The target is a glycosyltransferase from Hyphomicrobiales: MTPLAFVDGQPVNVATQDDAIRHCMRHLSEGKGFTLFTLNLDHLVQLRESRAFQAAYANATFVTADGAPVARLARRFDESIIRTTGADLVDPLCAVAAWTQTPIYLFGADEQTLTRVAERLSRDHPSLVIAGMEAPPRGFDPFGPEADAAAERIARSGAKLCFVALGAPKQELFADRMFRRYPTVGWLGVGAALDFMAGGRMRAPRLFRDIGLEWCWRLAQEPRRLGARYARCAALLARLSFGPPSRMRHVELSQ

The starting binder is a nanobody: DVQLQESGGGSVQAGGSLTLSCTASGLTGNFNRLGWYRQAPGKERELIATIILDSIKFYKDSVQGRFIITRDNTGDNTKSTVTLQMNRLKPEDTAVYYCNTHDFDRSEHTWGQGTRVTVSS

Co-folded model of the target and the binder:
Amino acid sequence: MTPLAFVDGQPVNVATQDDAIRHCMRHLSEGKGFTLFTLNLDHLVQLRESRAFQAAYANATFVTADGAPVARLARRFDESIIRTTGADLVDPLCAVAAWTQTPIYLFGADEQTLTRVAERLSRDHPSLVIAGMEAPPRGFDPFGPEADAAAERIARSGAKLCFVALGAPKQELFADRMFRRYPTVGWLGVGAALDFMAGGRMRAPRLFRDIGLEWCWRLAQEPRRLGARYARCAALLARLSFGPPSRMRHVELSQ
Amino acid sequence: DVQLQESGGGSVQAGGSLTLSCTASGLTGNFNRLGWYRQAPGKERELIATIILDSIKFYKDSVQGRFIITRDNTGDNTKSTVTLQMNRLKPEDTAVYYCNTHDFDRSEHTWGQGTRVTVSS
């Protein structure tokens, strides 16, 4: 698809939640799969550090602007772009999948989270077909033989949509690799969306999300884990905010 | 605290038209699905039209092409109006019509009290 915007050289090609869902379902109706990633500020940092992550994003079918900072930077190119996160997409995409009888698969998180999510989705969308769910062990290697076996189970389940909740970078690496092997399945990197849906993590109140402060809420929930990442994200955001927009991918690899 | 008020029901001859309106207030979540259900006498409540997010629409086969759902959130996500334009009405469309909304963040459904539609042959 033609890019609508570039954020630190990374194309964003889907403007809204509605558009994301329409593009996904159009592909599936044509017997085609996809990868969908929601580009956030942490992903921009990782894009500067990892060739594998760069390759996954370069091959992505659909990229949305995830988080208010990324959406604001993307709107410098196209004002129609609004914030579209993995957490925003799961429920409405499942509502559409229920209507179209598109089987889904839940991959990632933990067993308790998956059970609660499946119960909630089945209650909220009674005609939804959940073809399967699986929580991989801690330390899951998206390049290892267990990833190959998991993707085979997903493909054999009949699922056409797979929600990948492994967290970055694992989910994007897994989705990119498995899309090449199973190109008729849609693979969505949804991060912590399943945890939020299960009630295991509090998502920012709607007011915070509406005024672009969800990142502050996340930091307050996990300050030790996110503190160093926040500092790097803030530095990159400052650099991007005060520079001109760039269509060139800005690649710096560090070890 | 979420409240739904339906209006626009009444009696009409077959072939006629009616417009139902649902005003939602007190919305506190991401307002990502609204729908119209109906319950004919002696039957279970059924979903007949839904709008997902702002613009993604689905209809039950029995109303496809005759009913049009629209949503107006003009500038304020805490209030919304959902309209069901019902055209070429048939006696089989006689039912109580219910507005429904679903708050994604809370996994909660809210129902209106219903508005009666009667279609005479």
């Amino acid at each position: 698809m033609t890019p609508l915007a570039f954020v630190d050289g990374q194309p964003v090609n889907v403007a809204t939640q509605d558009d994301a869902i329409r593009h996904c379902m159009r592909h599936l109706s044509e017997g085609k799969g996809f990868t969908l990633f929601t580009l956030n500020l942490d992903h921009l940092v990782q894009l500067r550090e990892s060739r594998a992550f760069q390759a996954a994003y370069a091959n992505a079918t659909f990229v949305t602007a995830d988080g208010a900072p990324v959406a604001r930077l993307a709107r410098r190119f196209d004002e129609s772009i609004i914030r579209t996160t993995g957490a925003d997409l799961v429920d409405p995409l499942c509502a559409v999948a229920a209507w179209t009888q598109t089987p889904i698969y839940l991959f990632g998180a933990d067993e308790q989270t998956l059970t609660r999510v499946a119960e909630r989705l089945s209650r909220d969308h009674p005609s939804l077909v959940i073809a399967g769910m699986e929580a991989p062990p801690r330390g899951f290697d998206p390049f290892g033989p267990e990833a190959d076996a998991a993707a085979e189970r997903i493909a054999r389940s009949g699922a056409k949509l797979c929600f990948v909740a492994l967290g970055a970078p694992k989910q994007e690496l897994f989705a990119d690799r498995m899309f090449r092997r199973y190109p008729t399945v849609g693979w969505l990197g949804v991060g912590a969306a399943l945890d939020f849906m299960a009630g295991g993590r509090m998502r920012a109140p709607r007011l915070f999300r509406d005024i672009g402060l969800e990142w502050c809420w996340r930091l307050a929930q996990e300050p030790r884990r996110l503190g160093a990442r926040y500092a790097r994200c803030a530095a990159l955001l400052a650099r991007l905010s005060f520079g001109p927009p760039s269509r060139m991918r800005h690649v710096e690899l560090s070890q | 605290d979420v409240q739904l008020q339906e209006s626009g029901g009444g009696s009409v001859q077959a072939g006629g038209s009616l417009t139902l309106s649902c005003t939602a207030s007190g919305l506190t979540g991401n307002f990502n699905r609204l729908g119209w259900y109906r319950q004919a006498p002696g039957k279970e409540r059924e979903l007949i039209a839904t709008i997902i997010l702002d613009s993604i629409k689905f209809y039950k086969d029995s109303v496809q092409g005759r009913f049009i759902i629209t949503r107006d959130n003009t500038g304020d996500n805490t209030k919304s109006t959902v309209t069901l334009q019902m055209n070429r009405l048939k006696p089989e469309d006689t039912a109580v019509y219910y507005c429904n909304t679903h708050d994604f963040d809370r996994s909660e459904h809210t129902w209106g009290q219903g508005t009666r539609v009667t279609v005479s042959s």

The site is mostly helical, taking in the target's Gln17 to Arg22, Ala87 to Thr100 and Arg120 to His125, with Arg206 also in reach. The nanobody faces it mainly with its three binding loops, CDR1, CDR2 and CDR3, and is numbered sequentially, not by an antibody scheme. All structures and effects on binding here are a model's predictions, not measurements.

## Trial 1: position 28

Q: What happens on changing threonine 28 to arginine in CDR1?

A: The variant is a better predicted binder and becomes the current lead. Thr28 only grazes the target's Arg206, whereas Arg28 makes a backbone hydrogen bond to it, and the binder's Gly29 loses its own. One bond replaces another, so the contacts leave the gain unexplained.

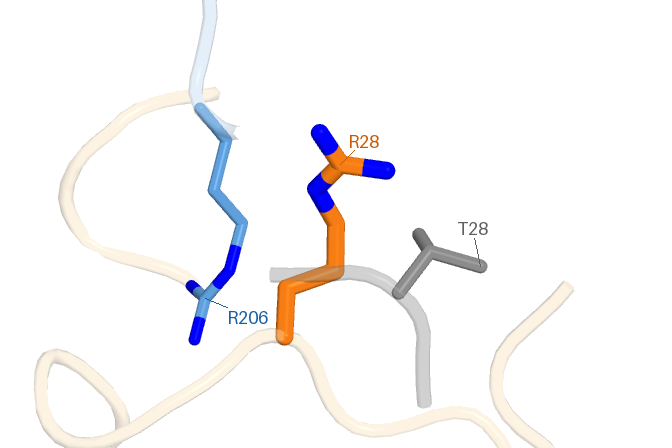
Threonine 28 to arginine beside the target's Arg206, with the old binder laid onto the new pose (old side chain gray, new one orange, target residues blue). In every panel, a dashed line is a polar contact in that particular model; only those that persist from model to model count as bonds in the text.

## Trial 2: positions 33 and 104

Q: How does the binder take arginine 33 to lysine in CDR1, with phenylalanine 104 to valine in CDR3?

A: It suffers a large predicted loss, and no reliable pose emerges. Arg33 hardly reaches the target's Asp124, while Phe104 packs against Asp91, Pro92 and His125 and makes a backbone hydrogen bond to Arg120. Losing the ring is the likelier cause, though neither replacement is tested alone.

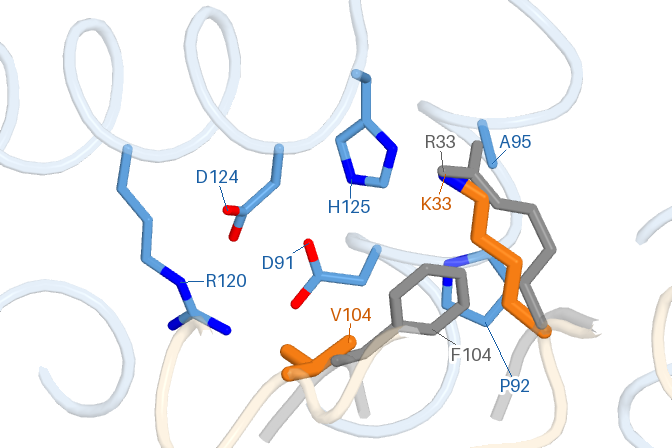
Arginine 33 to lysine and phenylalanine 104 to valine, laid onto the earlier pose near the target's Asp91, Pro92, Asp124 and His125.

## Trial 3: position 58

Q: What about phenylalanine 58 to valine in CDR2?

A: This is expected to be a much weaker binder, and the model cannot place it with confidence. Phe58 lies against the target's Val96, Trp99 and Thr100. Valine is also nonpolar, but is probably too short to cover that patch.

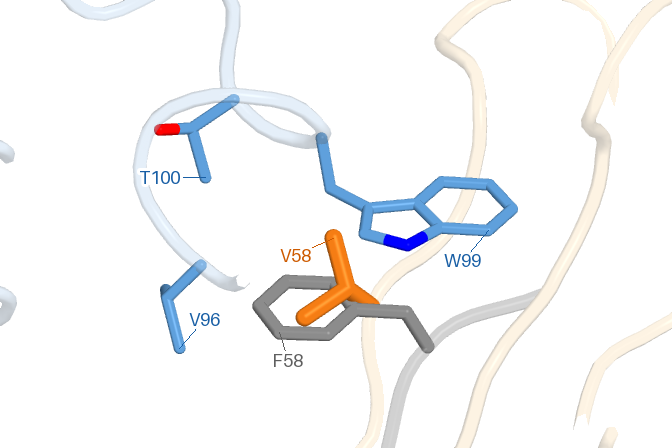
Phenylalanine 58 to valine by the target's Val96, Trp99 and Thr100.

## Trial 4: positions 52 and 58

Q: What comes of isoleucine 52 to arginine with phenylalanine 58 to tyrosine, both in CDR2?

A: The pair is far inferior by the score, with no dependable pose. Ile52 rests on the target's Pro92, Ala95 and Val96, a greasy surface that offers a charge little. Tyrosine adds a hydroxyl near the target's Trp99, and either change could be responsible.

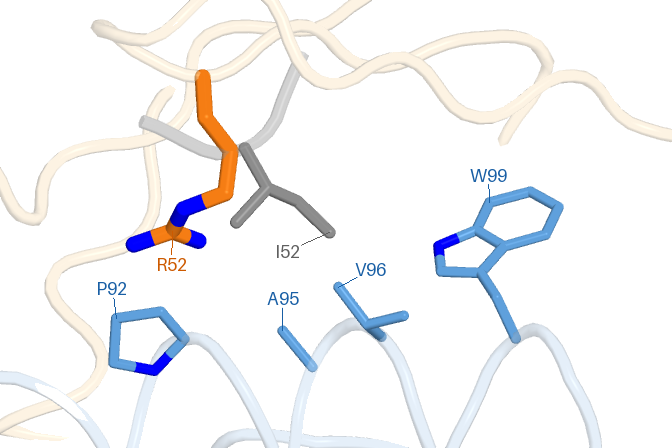
Isoleucine 52 to arginine, laid onto the earlier pose by the target's Pro92, Ala95, Val96 and Trp99.

## Trial 5: positions 58 and 107

Q: And phenylalanine 58 to tyrosine with serine 107 to asparagine in CDR3?

A: The result is a much poorer predicted binder whose placement is uncertain. Ser107 hydrogen-bonds to the target's Arg120 and Asp124, a geometry that asparagine may not reproduce. Tyr58 appears in both this loss and the previous one, which makes it suspect without proving the case.

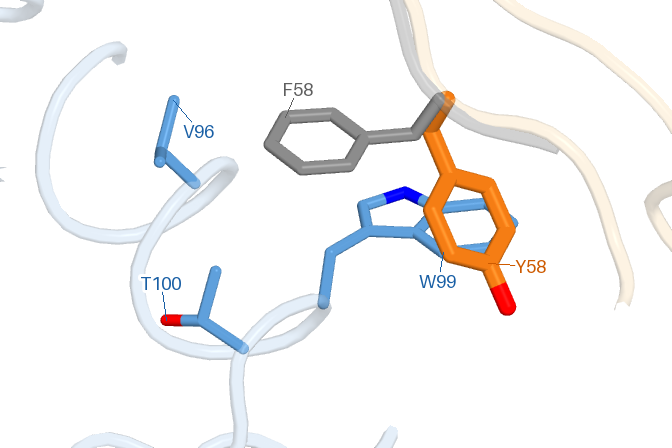
Phenylalanine 58 to tyrosine, laid onto the earlier pose by the target's Val96, Trp99 and Thr100.

## Trial 6: position 55

Q: What does serine 55 to tryptophan do in CDR2?

A: It brings a large predicted loss and leaves no trustworthy pose. Ser55 hydrogen-bonds to the target's Asp18 and Arg22, with a further backbone bond to Asp18. Tryptophan removes the hydroxyl and probably crowds this polar spot.

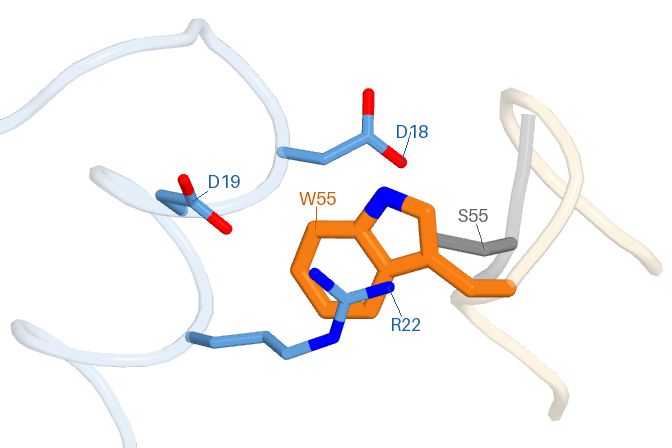
Serine 55 to tryptophan, laid onto the earlier pose by the target's Asp18, Asp19 and Arg22.

## Trial 7: position 31

Q: How does phenylalanine 31 to tryptophan fare in CDR1?

A: It is inferior by the score. Phe31 only brushes the target's Asp88, while Trp31 hydrogen-bonds to that residue's backbone and packs against it and Pro92. The binder's Phe104 also gains the target's Ala95. These added contacts do not explain the loss, though the bulky ring may be awkward to fit.

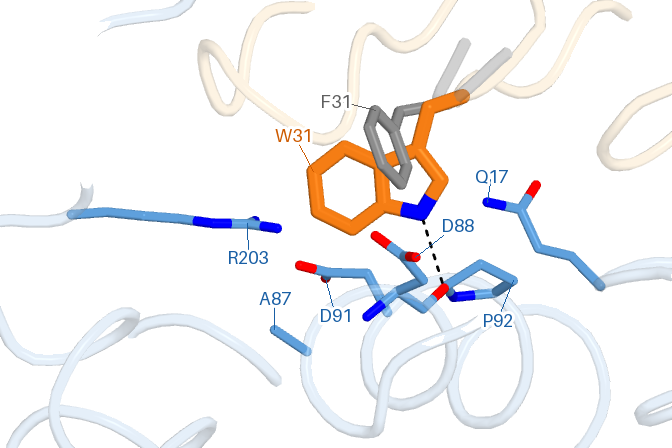
Phenylalanine 31 to tryptophan near the target's Gln17, Asp88 and Pro92.

## Trial 8: positions 29 and 102

Q: What follows from glycine 29 to asparagine in CDR1, with histidine 102 to phenylalanine in CDR3?

A: The variant is expected to be a far weaker binder, and its pose is unresolved. Gly29 scarcely meets the target's Arg206, but its flexibility may matter to the loop. His102 packs against the target's Asp124, an acid that may prefer a polar ring. The two effects cannot be separated.

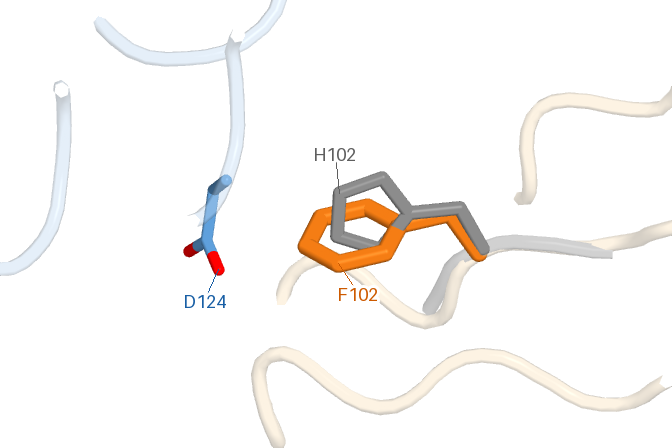
Histidine 102 to phenylalanine, laid onto the earlier pose beside the target's Asp124.

## Trial 9: position 56

Q: What is the effect of isoleucine 56 to glutamate in CDR2?

A: A large predicted loss results, with no convincing pose. Ile56 packs against the target's Ile21. Glutamate would put a charge on that nonpolar contact, and the target's nearby Asp18 may repel it.

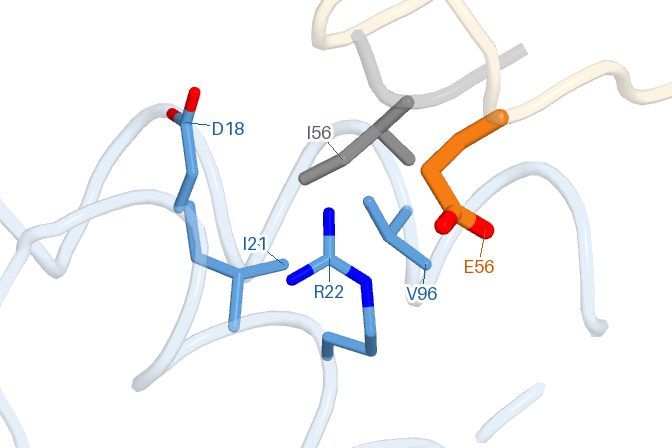
Isoleucine 56 to glutamate among the target's Asp18, Ile21, Arg22 and Val96.

## Trial 10: position 53

Q: How about leucine 53 to serine in CDR2?

A: This is a far poorer predicted binder, and the model settles on no pose. Leu53 packs against the target's Gln17, Asp18 and Pro92, bridging two helical stretches. Serine probably lacks the nonpolar bulk to do so.

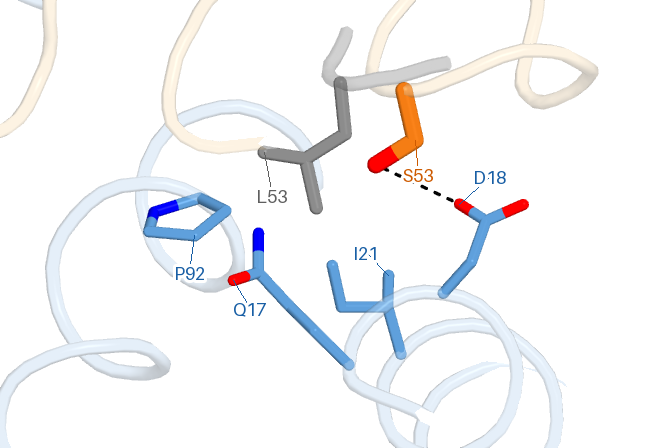
Leucine 53 to serine by the target's Gln17, Asp18, Ile21 and Pro92.

## Trial 11: position 31

Q: What happens with phenylalanine 31 to arginine?

A: It is expected to be a stronger binder and becomes the current lead, keeping Arg28. Where Phe31 barely reaches the target's Asp88, Arg31 packs against it and hydrogen-bonds to its backbone and to Gln17. The binder's Phe104 trades the target's His125 for Ala95. A flexible side chain may settle here more easily than an aromatic ring.

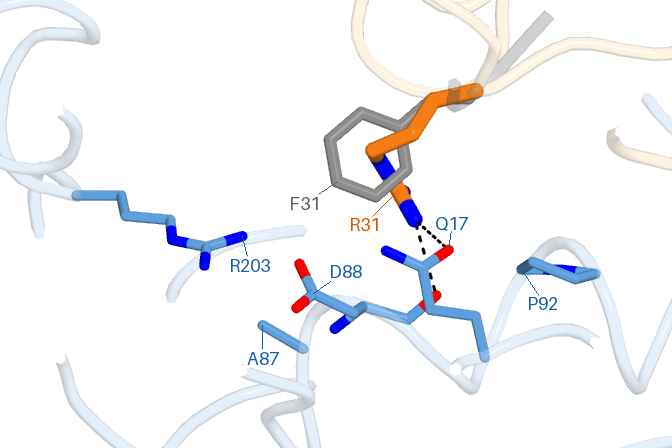
Phenylalanine 31 to arginine near the target's Gln17, Asp88 and Pro92.

## Trial 12: positions 54 and 58

Q: What comes of aspartate 54 to asparagine with phenylalanine 58 to methionine, both in CDR2?

A: The pair is superior by the score, and both join the current lead. Asn54 keeps the backbone hydrogen bond to the target's Asp18 while removing a negative charge beside it. Met58 gives up the target's Thr100 but still covers Val96 and Trp99, presumably with a reach that valine lacks. Relieved repulsion is a plausible source of the gain, but neither replacement is isolated.

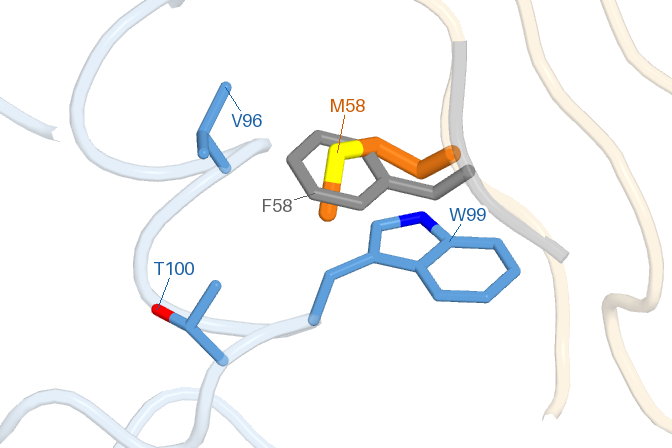
Phenylalanine 58 to methionine by the target's Val96, Trp99 and Thr100.

## Trial 13: position 31

Q: What does arginine 31 to leucine do?

A: Predicted binding is about unchanged, and the current lead keeps Arg31. Leu31 forgoes both hydrogen bonds and packs against the target's Asp88 and Pro92. In CDR3, Asp105 gains a backbone hydrogen bond to the target's Arg120 and a salt bridge with Arg209, while His109 stops packing against Asp124. The tie suggests that position 31 needs a good fit more than a charge.

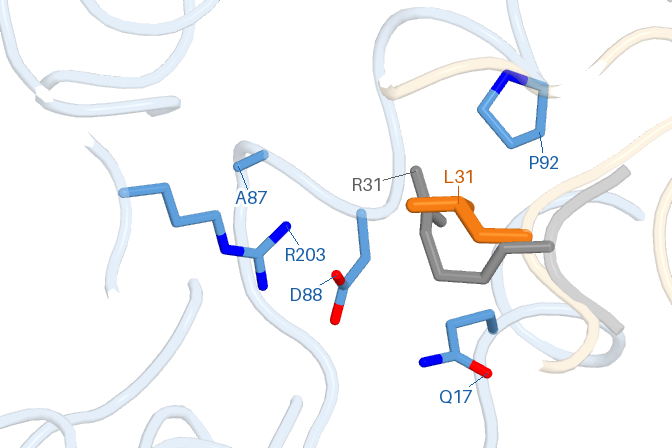
Arginine 31 to leucine near the target's Gln17, Asp88 and Pro92.

## Trial 14: positions 59 and 102

Q: How does tyrosine 59 to leucine in CDR2 fare with histidine 102 to threonine?

A: The combination is a poorer predicted binder. Position 59 only skims the target's Trp99 either way. Thr102 loses histidine's packing against the target's Asp124 and finds no lasting contact, although the binder's Arg33 gains a hydrogen bond to the Asp124 backbone. The lost packing may be the cause, but Leu59 could contribute.

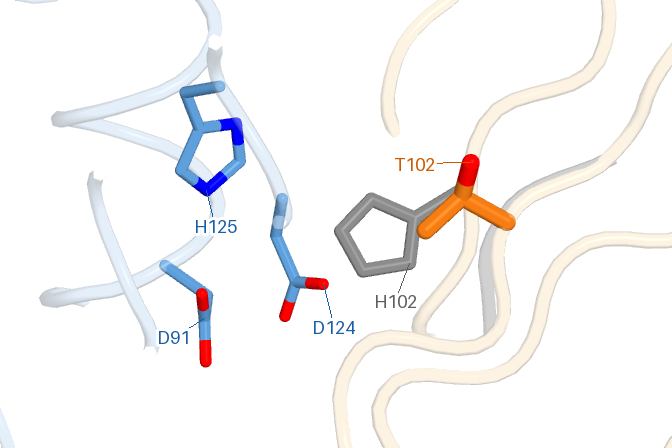
Histidine 102 to threonine near the target's Asp91, Asp124 and His125.

## Trial 15: position 53

Q: What is the effect of leucine 53 to glutamate?

A: It is far inferior by the score. Glu53 hydrogen-bonds to the target's Gln17, but gives up leucine's packing and sets a negative charge near Asp18. The binder's Arg31 loses its bond to Gln17, and Asn54 its bond to Asp18. In CDR3, Asp105 and His109 gain hydrogen bonds, though His109 loses its packing. As with serine, missing nonpolar bulk probably hurts, here compounded by repulsion.

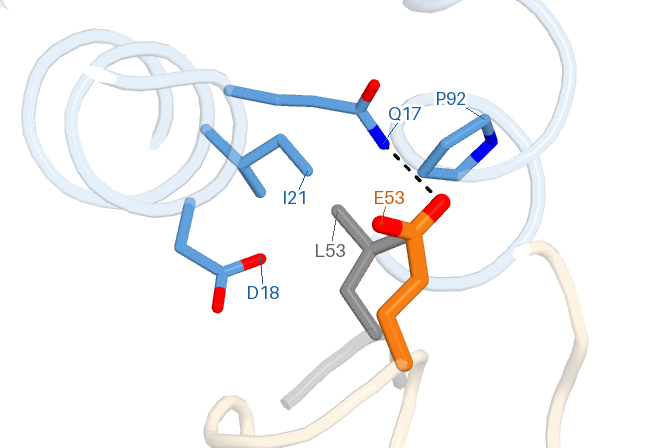
Leucine 53 to glutamate by the target's Gln17, Asp18, Ile21 and Pro92.

## The final design

The best design is the one from trial 12, carrying Arg28, Arg31, Asn54 and Met58. It is expected to be a much stronger binder than the start, and its interface is modelled with confidence.

Its sequence is: DVQLQESGGGSVQAGGSLTLSCTASGLRGNRNRLGWYRQAPGKERELIATIILNSIKMYKDSVQGRFIITRDNTGDNTKSTVTLQMNRLKPEDTAVYYCNTHDFDRSEHTWGQGTRVTVSS

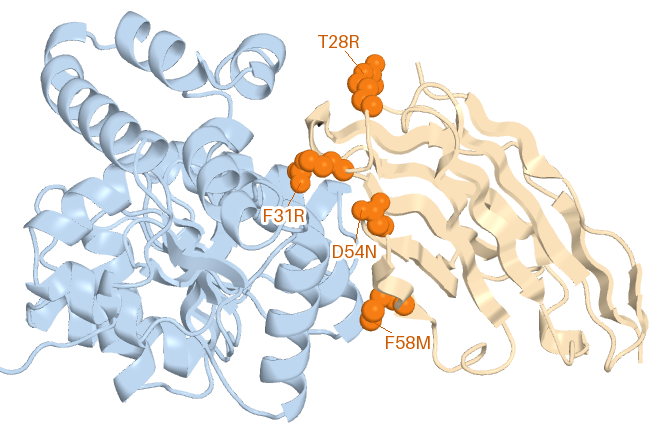
The final complex, with the target pale blue, the binder pale orange and the side chains that differ from the start as orange spheres.

## What this target wants

The predictions favor a nonpolar core in CDR2. The binder's Ile52 covers the target's Pro92, Ala95 and Val96, Leu53 bridges Gln17, Asp18 and Pro92, and Ile56 meets Ile21. Position 58 suits methionine or phenylalanine against the target's Val96 and Trp99, with the binder's Leu47, Thr50 and Lys60 also resting on Trp99.

Beside the target's Asp18, they favor a small hydrogen-bonding Ser55 and probably a neutral residue at 54. In CDR1, arginine or leucine at 31 does better than an aromatic ring, and Arg28 helps for reasons that remain unclear. In CDR3, Phe104, His102 and Ser107 look worth keeping against the target's Asp91, Pro92, Arg120 and Asp124, though each is changed only as part of a pair.

The predictions argue against acids near the target's Asp18, shrinking the binder's side chains at 53 or 58, and tryptophan at 31 or 55. Arginine at 52 and tyrosine at 58 are doubtful choices too.